Editing a nanobody against azurin

The target is azurin from Advenella: MKMKSQLVCAVLLSAAPLLGWAQSCEVTVESSDTMRYSMRSISVPKSCETFKVTLKHTGRMPKTAMGHNWVLGKSSEIDAIIKDGQKAGSEHDFLKPDDTRIIAKTALIGGGETADTTITTSNLKPGESYTFICSYPGHWSMMRGTLKLEA

The starting nanobody, numbered sequentially rather than by an antibody scheme: QVQLQESGGGLVQAGGSLRLSCTVSGRTSSTIFMGWFRQAAGKGREFVAAMLSEDGSTYHTDSVKGRFTISKDSAKNTMYLQMNSLKPEDTAVYYCAHLGDTTSGGLIYAYYNWGQGTQVTVSS

Predicted starting complex, target first:
Amino acid sequence: MKMKSQLVCAVLLSAAPLLGWAQSCEVTVESSDTMRYSMRSISVPKSCETFKVTLKHTGRMPKTAMGHNWVLGKSSEIDAIIKDGQKAGSEHDFLKPDDTRIIAKTALIGGGETADTTITTSNLKPGESYTFICSYPGHWSMMRGTLKLEA
Amino acid sequence: QVQLQESGGGLVQAGGSLRLSCTVSGRTSSTIFMGWFRQAAGKGREFVAAMLSEDGSTYHTDSVKGRFTISKDSAKNTMYLQMNSLKPEDTAVYYCAHLGDTTSGGLIYAYYNWGQGTQVTVSS
Repeated sequence: MKMKSQLVCAVLLSAAPLLGWAQSCEVTVESSDTMRYSMRSISVPKSCETFKVTLKHTGRMPKTAMGHNWVLGKSSEIDAIIKDGQKAGSEHDFLKPDDTRIIAKTALIGGGETADTTITTSNLKPGESYTFICSYPGHWSMMRGTLKLEA
Repeated sequence: QVQLQESGGGLVQAGGSLRLSCTVSGRTSSTIFMGWFRQAAGKGREFVAAMLSEDGSTYHTDSVKGRFTISKDSAKNTMYLQMNSLKPEDTAVYYCAHLGDTTSGGLIYAYYNWGQGTQVTVSS
């Protein structure tokens, strides 16, 4: 009776692990002269210790006219981050210096440029709502999305 | 207080042309660009074309490149969008946009001003 149970365990172990476990701990977000991000939602796998966000500006307009960044905060705090960023002005990429509410941010970039940032996943809480925006004046109403930590 | 007034929208058959105008009035301390955005029903507002104040460079979104031309008449304080070879996909409300900056309390602010919009409808 004991020999047949060992055979079943070996078959089950060989079939499962190779297909479903290639998780990416990074994402590329495109932004453009159309004042839009390429995606409205980002899910961070719980298995990632860190998560990299790469922002590409696929347009041609300069930073001074159509600048984009990717800025993450709690959804409950994002409006305050935006307001304080407006006051900080262009020399600070329209973000308050040392704003502890900002979880991650890229530099402000123009057409043809790329920037990135890394999120430490332990700084995210399951069930908490996070929002990403572009801080450039007038962009955040069209350039926004949600981020969550997957269960 | 920049004020923007669009005109020239209307109904046109596919393959036709329209010319939109945006008359600019009011006081501004600086202009970064003037341009056009559009919003189709059920969609977000999207960039169409812009002209930078700094050097007069023009930019067009890919879907309109070669068909739409942005231009200005500085004597009339008017910006134009010439729209040729119109397609049903071009149906939208078109907005004139002004991106400017100003100084308040020693800080520099950038801000958009928008017109009320003009409807362009392209029938198939």

All structures and effects on binding described here come from computer predictions, not laboratory measurements.

Round 1. What happens when the nanobody takes A50Q in CDR2 and Y109D in CDR3?

Prediction: The variant ranks lower than the start, which remains the current lead. Before the edits, A50 sits against target M61 and Y109 against target Q86 and K87. Glutamine may crowd the methionine, and aspartate gives up a broad ring. The variant has no reliable pose, so neither explanation can be checked.

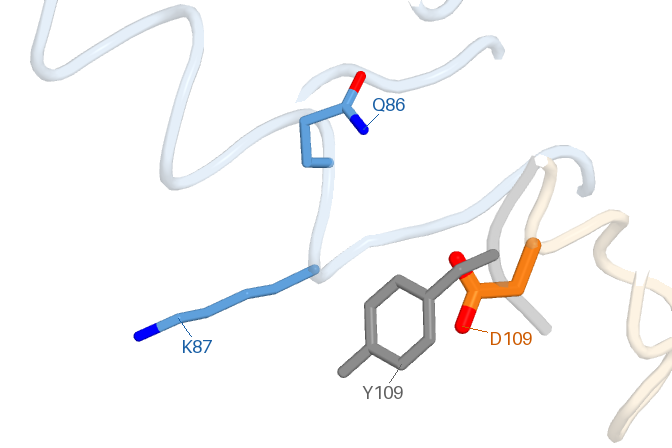
Y109D is laid onto the earlier pose near target Q86 and K87, with the old side chain gray, the new one orange and target residues blue. These views use one predicted model apiece and draw its polar contacts as dashes; some don't hold up in repeat predictions, and the text doesn't count them.

Round 2. How do I32L and F33I, both in CDR1, fare?

Prediction: They rank lower than the current lead, and the binder's placement becomes uncertain. Both original residues touch target A65, and F33 also meets target M61. The replacements are still hydrophobic, so shape may matter here, though either edit could be responsible.

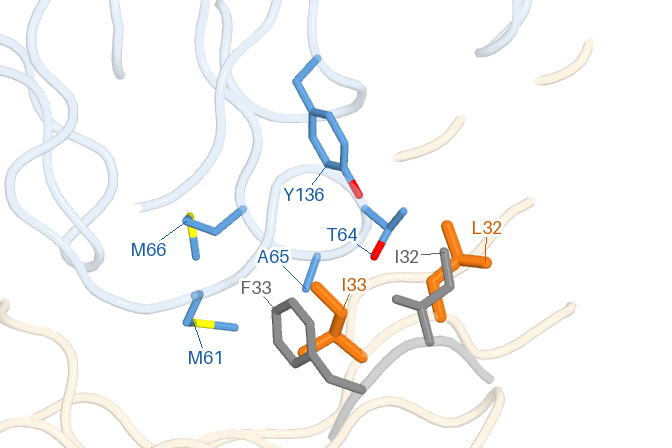
I32L and F33I are shown with target M61, T64, A65, M66 and Y136.

Round 3. What about I32F together with L107I in CDR3?

Prediction: This pair ranks lower, with no dependable pose. In the current lead, I32 rests on target A65 and L107 on target K87. A bulky ring at 32 or earlier branching at 107 could disturb the fit.

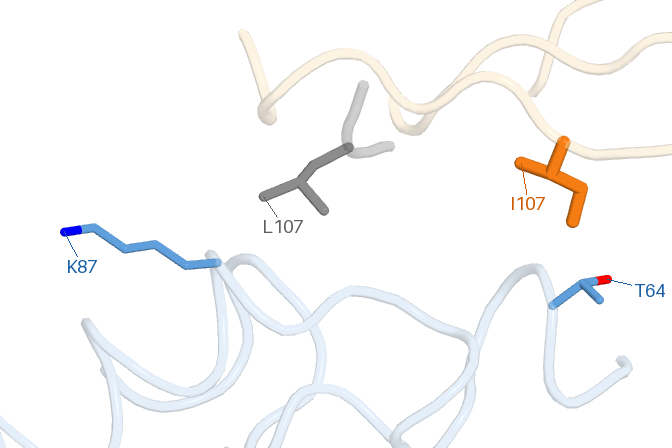
L107I is overlaid on the earlier pose near target T64 and K87.

Round 4. What does I32D do alone?

Prediction: The design ranks lower and cannot be placed with confidence. Isoleucine offers a nonpolar surface to the methyl group of target A65. Aspartate is shorter and charged, and probably costs too much to strip of water there.

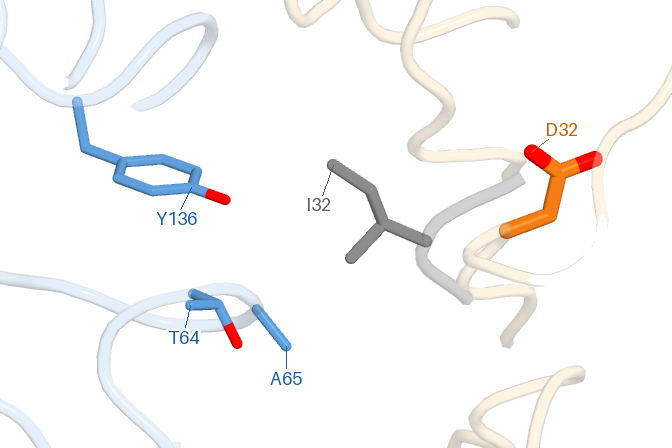
I32D is overlaid on the earlier pose near target T64, A65 and Y136.

Round 5. How does CDR3 respond to L99P and Y112F?

Prediction: The result ranks lower, again without a settled pose. In the current lead, L99 touches target A65 and Y136, while Y112 lies against target M35, P137, G138 and H139, hydrogen bonding to the histidine. Proline constrains the backbone and phenylalanine lacks a hydroxyl, but this round cannot separate their effects.

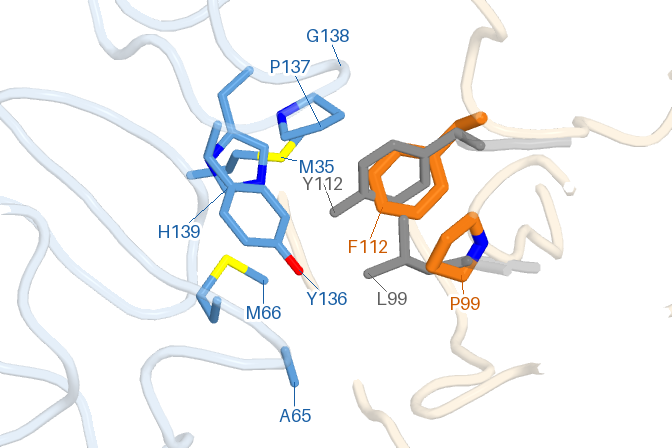
L99P and Y112F are laid onto the earlier pose among target M35, A65, M66 and Y136 through H139.

Round 6. What follows from L52I in CDR2 with A110L and Y112F in CDR3?

Prediction: This variant ranks higher and becomes the current lead, carrying all three edits forward. Where A110 reached only target P137, leucine also meets target F94 and Y136, a hydrophobic patch that plausibly suits a longer side chain. F112 keeps target M35 and G138 but gives up P137 and H139, including the hydrogen bond. Binder position 52 trades packing against target P62 for a faint touch on A65. No single edit can take the credit, though the result casts suspicion on the proline in round 5.

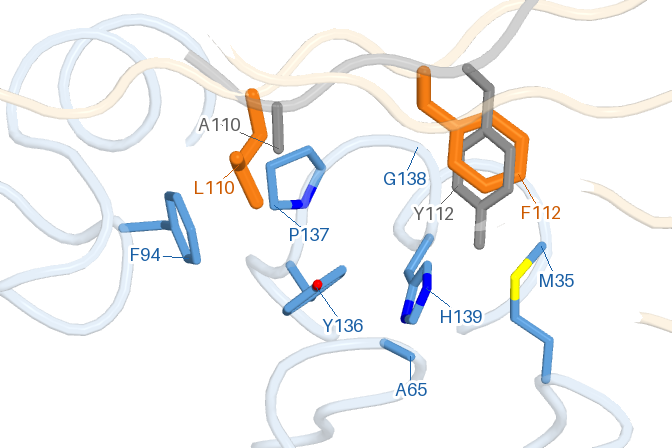
A110L and Y112F are shown with target M35, A65, F94 and Y136 through H139.

Round 7. Where do I52D and Y59L in CDR2, plus F112W, leave the design?

Prediction: It ranks far lower than the current lead, and its pose is unresolved. Beforehand, I52 only grazes target A65, Y59 lies along target R60 and M61, and F112 covers target M35 and G138. The added charge, the lost ring at 59 or the larger ring at 112 could each hurt.

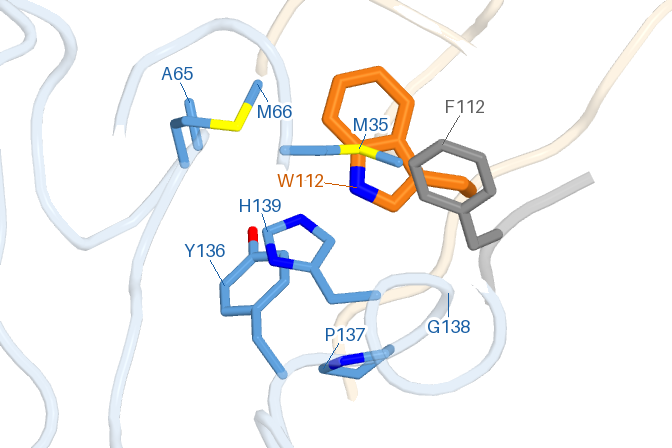
F112W is shown with target M35, A65, M66 and Y136 through H139.

Round 8. What if F112Y alone restores the starting tyrosine?

Prediction: The reversal ranks lower, so F112 stays. Only a hydroxyl is added to the ring that meets target M35 and G138, yet no trustworthy pose emerges. Alongside I52 and L110, that polar group may fit poorly, despite tyrosine's hydrogen bond in the starting design.

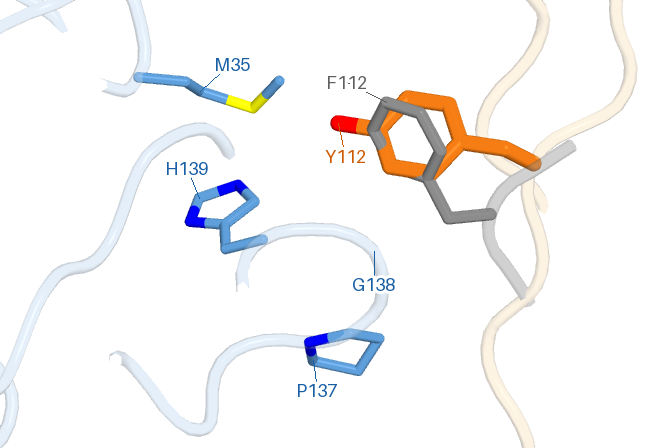
F112Y is shown with target M35, P137, G138 and H139.

Round 9. How do F33R, L110I and F112H fare together?

Prediction: They rank far lower, leaving the binding arrangement unclear. In the current lead, F33 touches target M61 and M66, L110 meets target F94, Y136 and P137, and F112 meets target M35 and G138. Two nonpolar rings give way to charged or polar groups beside methionines, a plausible cost, while isoleucine reshapes the third contact.

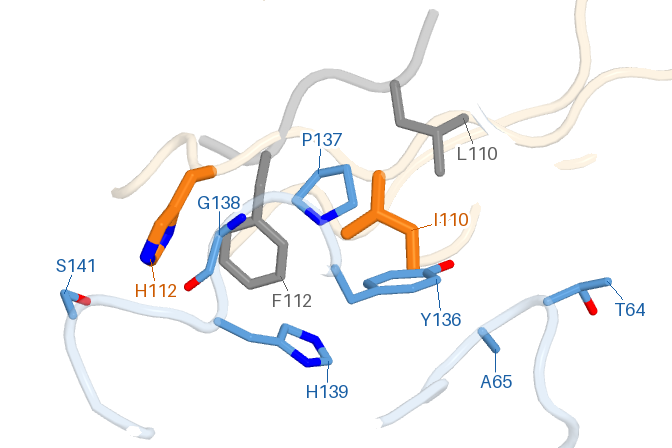
L110I and F112H are overlaid on the earlier pose near target T64, A65, Y136 through H139 and S141.

Round 10. What does T103K in CDR3 do?

Prediction: It ranks far higher, and K103 is carried into the current lead. Neither threonine nor lysine makes a lasting contact with azurin here, and elsewhere binder F33 loses its contact with target M66. The contacts do not explain the gain, though an effect on loop shape or overall charge is possible.

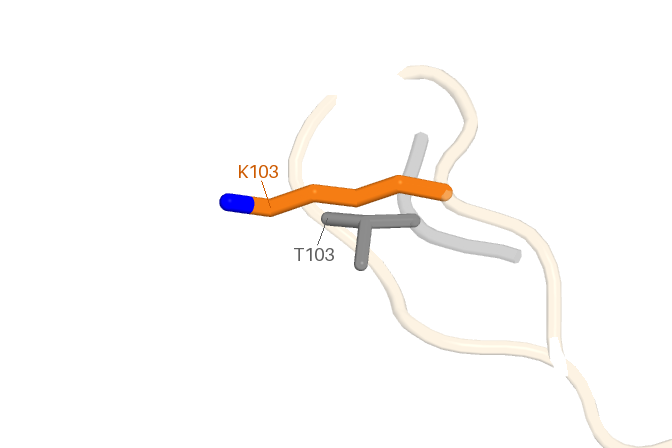
T103K is shown with no target residue close enough to draw.

Round 11. What comes of pairing L110S with F112Y?

Prediction: The pair ranks far lower and yields no firm pose. Small, polar serine is unlikely to replace leucine's cover of target F94, Y136 and P137. The tyrosine, which replaces the ring on target M35 and G138, already ranked lower alone, so serine's share is unknown.

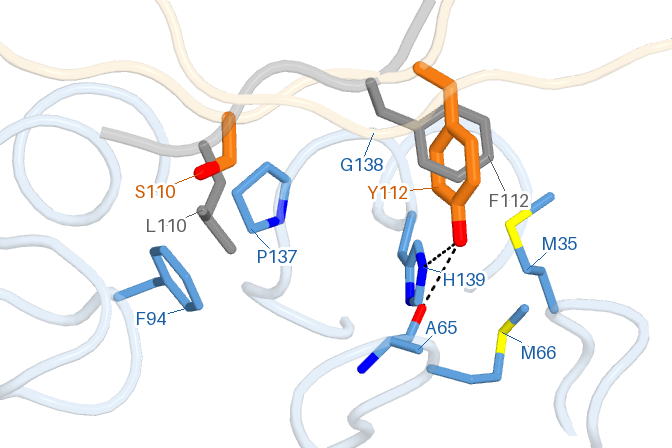
L110S and F112Y are shown with target M35, A65, M66, F94 and P137 through H139.

Round 12. What about F33Y, Y59F and Y109R?

Prediction: Far lower is where this variant ranks, and its placement is unreliable. In the current lead, F33 meets target A65, Y59 spans target R60, M61 and P62, and Y109 brushes target Q86 and K87. Arginine could repel that lysine, but adding a hydroxyl at 33 or removing one at 59 may matter too.

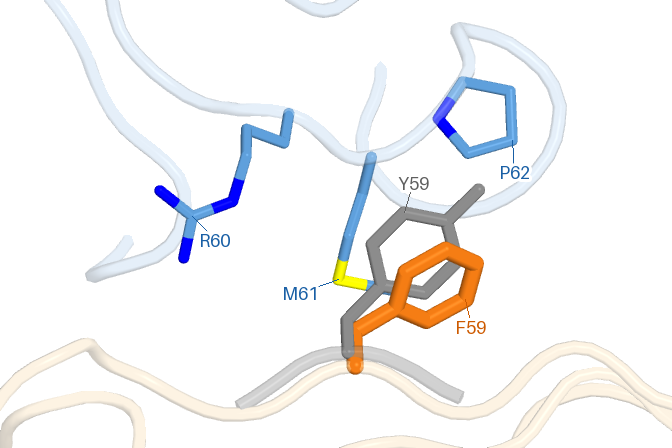
Y59F is laid onto the earlier pose beside target R60, M61 and P62.

Round 13. How does the design take I32T, A50L and L110I?

Prediction: It ranks far lower, with no clear pose. Threonine brings polarity to the contact with target A65, leucine adds bulk where alanine meets target M61, and isoleucine alters the shape facing target F94, Y136 and P137. Both enlargements tried at binder position 50 rank lower, hinting at limited room, though both come with other edits.

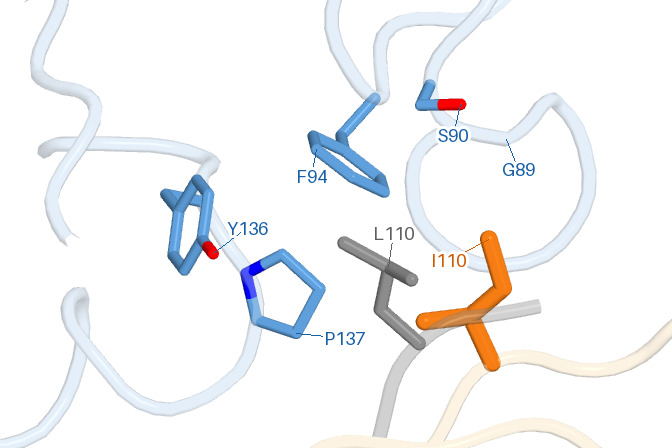
L110I is shown with target G89, S90, F94, Y136 and P137.

Round 14. What happens with L107V and I108K in CDR3?

Prediction: The variant ranks higher, and both edits join the current lead. L107 only skims target K87, whereas valine lightly touches target K87, A88 and G89. I108 grazes target G89, while K108 forms a backbone-to-backbone hydrogen bond with target S90. That bond does not use the lysine's charge, so the pair may help by letting the loop settle differently.

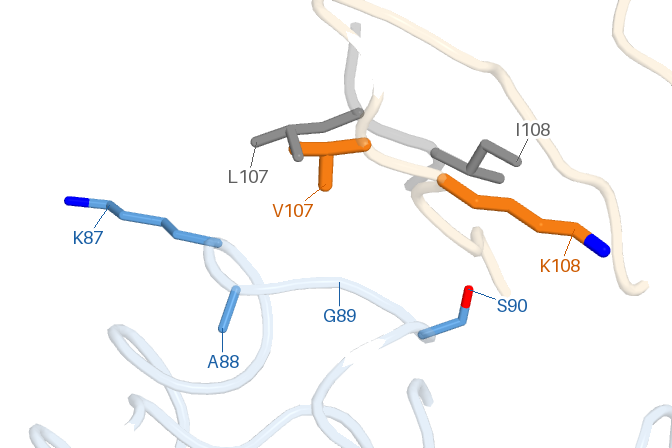
L107V and I108K are shown with target K87, A88, G89 and S90.

Round 15. What does F33D do alone?

Prediction: It ranks far lower, and the current lead stands. Phenylalanine presses against target M61, but aspartate makes only glancing contact with target M61 and A65. Binder I32 loses target A65, and framework residues F37 and F47 lose their packing and backbone hydrogen bond, respectively, with target T34. Binder W114 gains contact with target M35, evidently too little to compensate. The ring at 33 seems to help seat the wider interface.

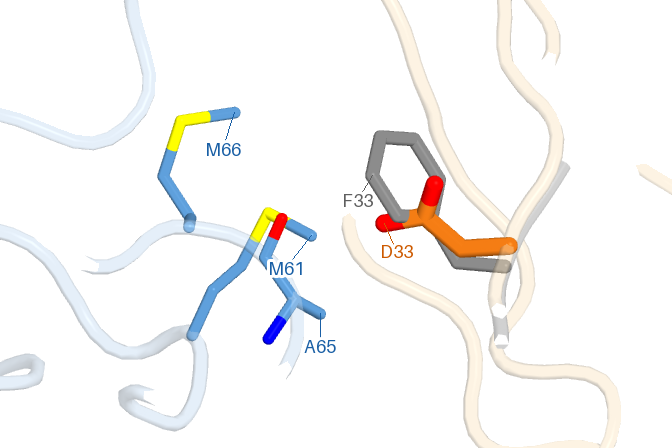
F33D is shown with target M61, A65 and M66.

The best design comes from round 14 and carries L52I, T103K, L107V, I108K, A110L and F112 in place of Y112. It ranks far higher than the start, and its interface is predicted with confidence.

Its sequence is: QVQLQESGGGLVQAGGSLRLSCTVSGRTSSTIFMGWFRQAAGKGREFVAAMISEDGSTYHTDSVKGRFTISKDSAKNTMYLQMNSLKPEDTAVYYCAHLGDTKSGGVKYLYFNWGQGTQVTVSS

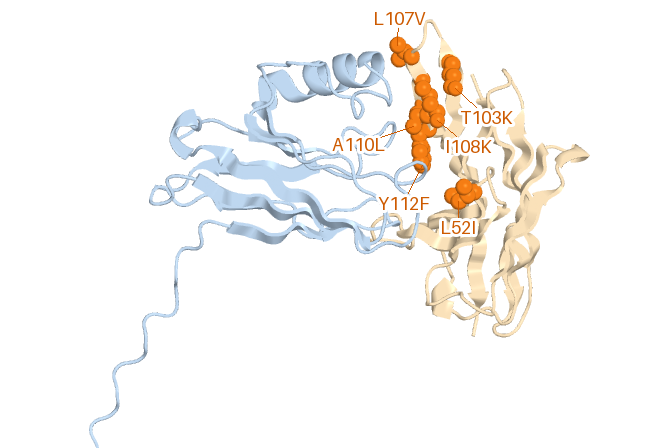
The final complex is shown with the target pale blue, the binder pale orange and side chains that differ from the start as orange spheres.

Against this target, the predictions favor a largely nonpolar binding face. Around target M61 and A65, they favor the binder's I32, aromatic F33 and small A50, with Y59 along target R60 through P62. In CDR3, they favor L99 against target A65 and Y136, leucine at 110 over target F94, Y136 and P137, and phenylalanine at 112 against target M35 and G138. Only at 32, 33 and 112 do single edits support these preferences.

The framework contributes too, though it is never edited. Binder F37 and F47 cover target D33 through M35, R45 makes a backbone hydrogen bond to target R36, and D62 forms a salt bridge with target R60, although binder K65 places a like charge nearby. The predictions also favor V107 with K108 beside target K87 through S90, and K103 for reasons the contacts leave open.

The clearest things to avoid are aspartate at binder positions 32 and 33 and, once I52 and L110 are present, tyrosine at 112. Proline at 99, bulk at 50, charge at 109 and replacements for L110 are also suspect, but are seen only in combination with other edits.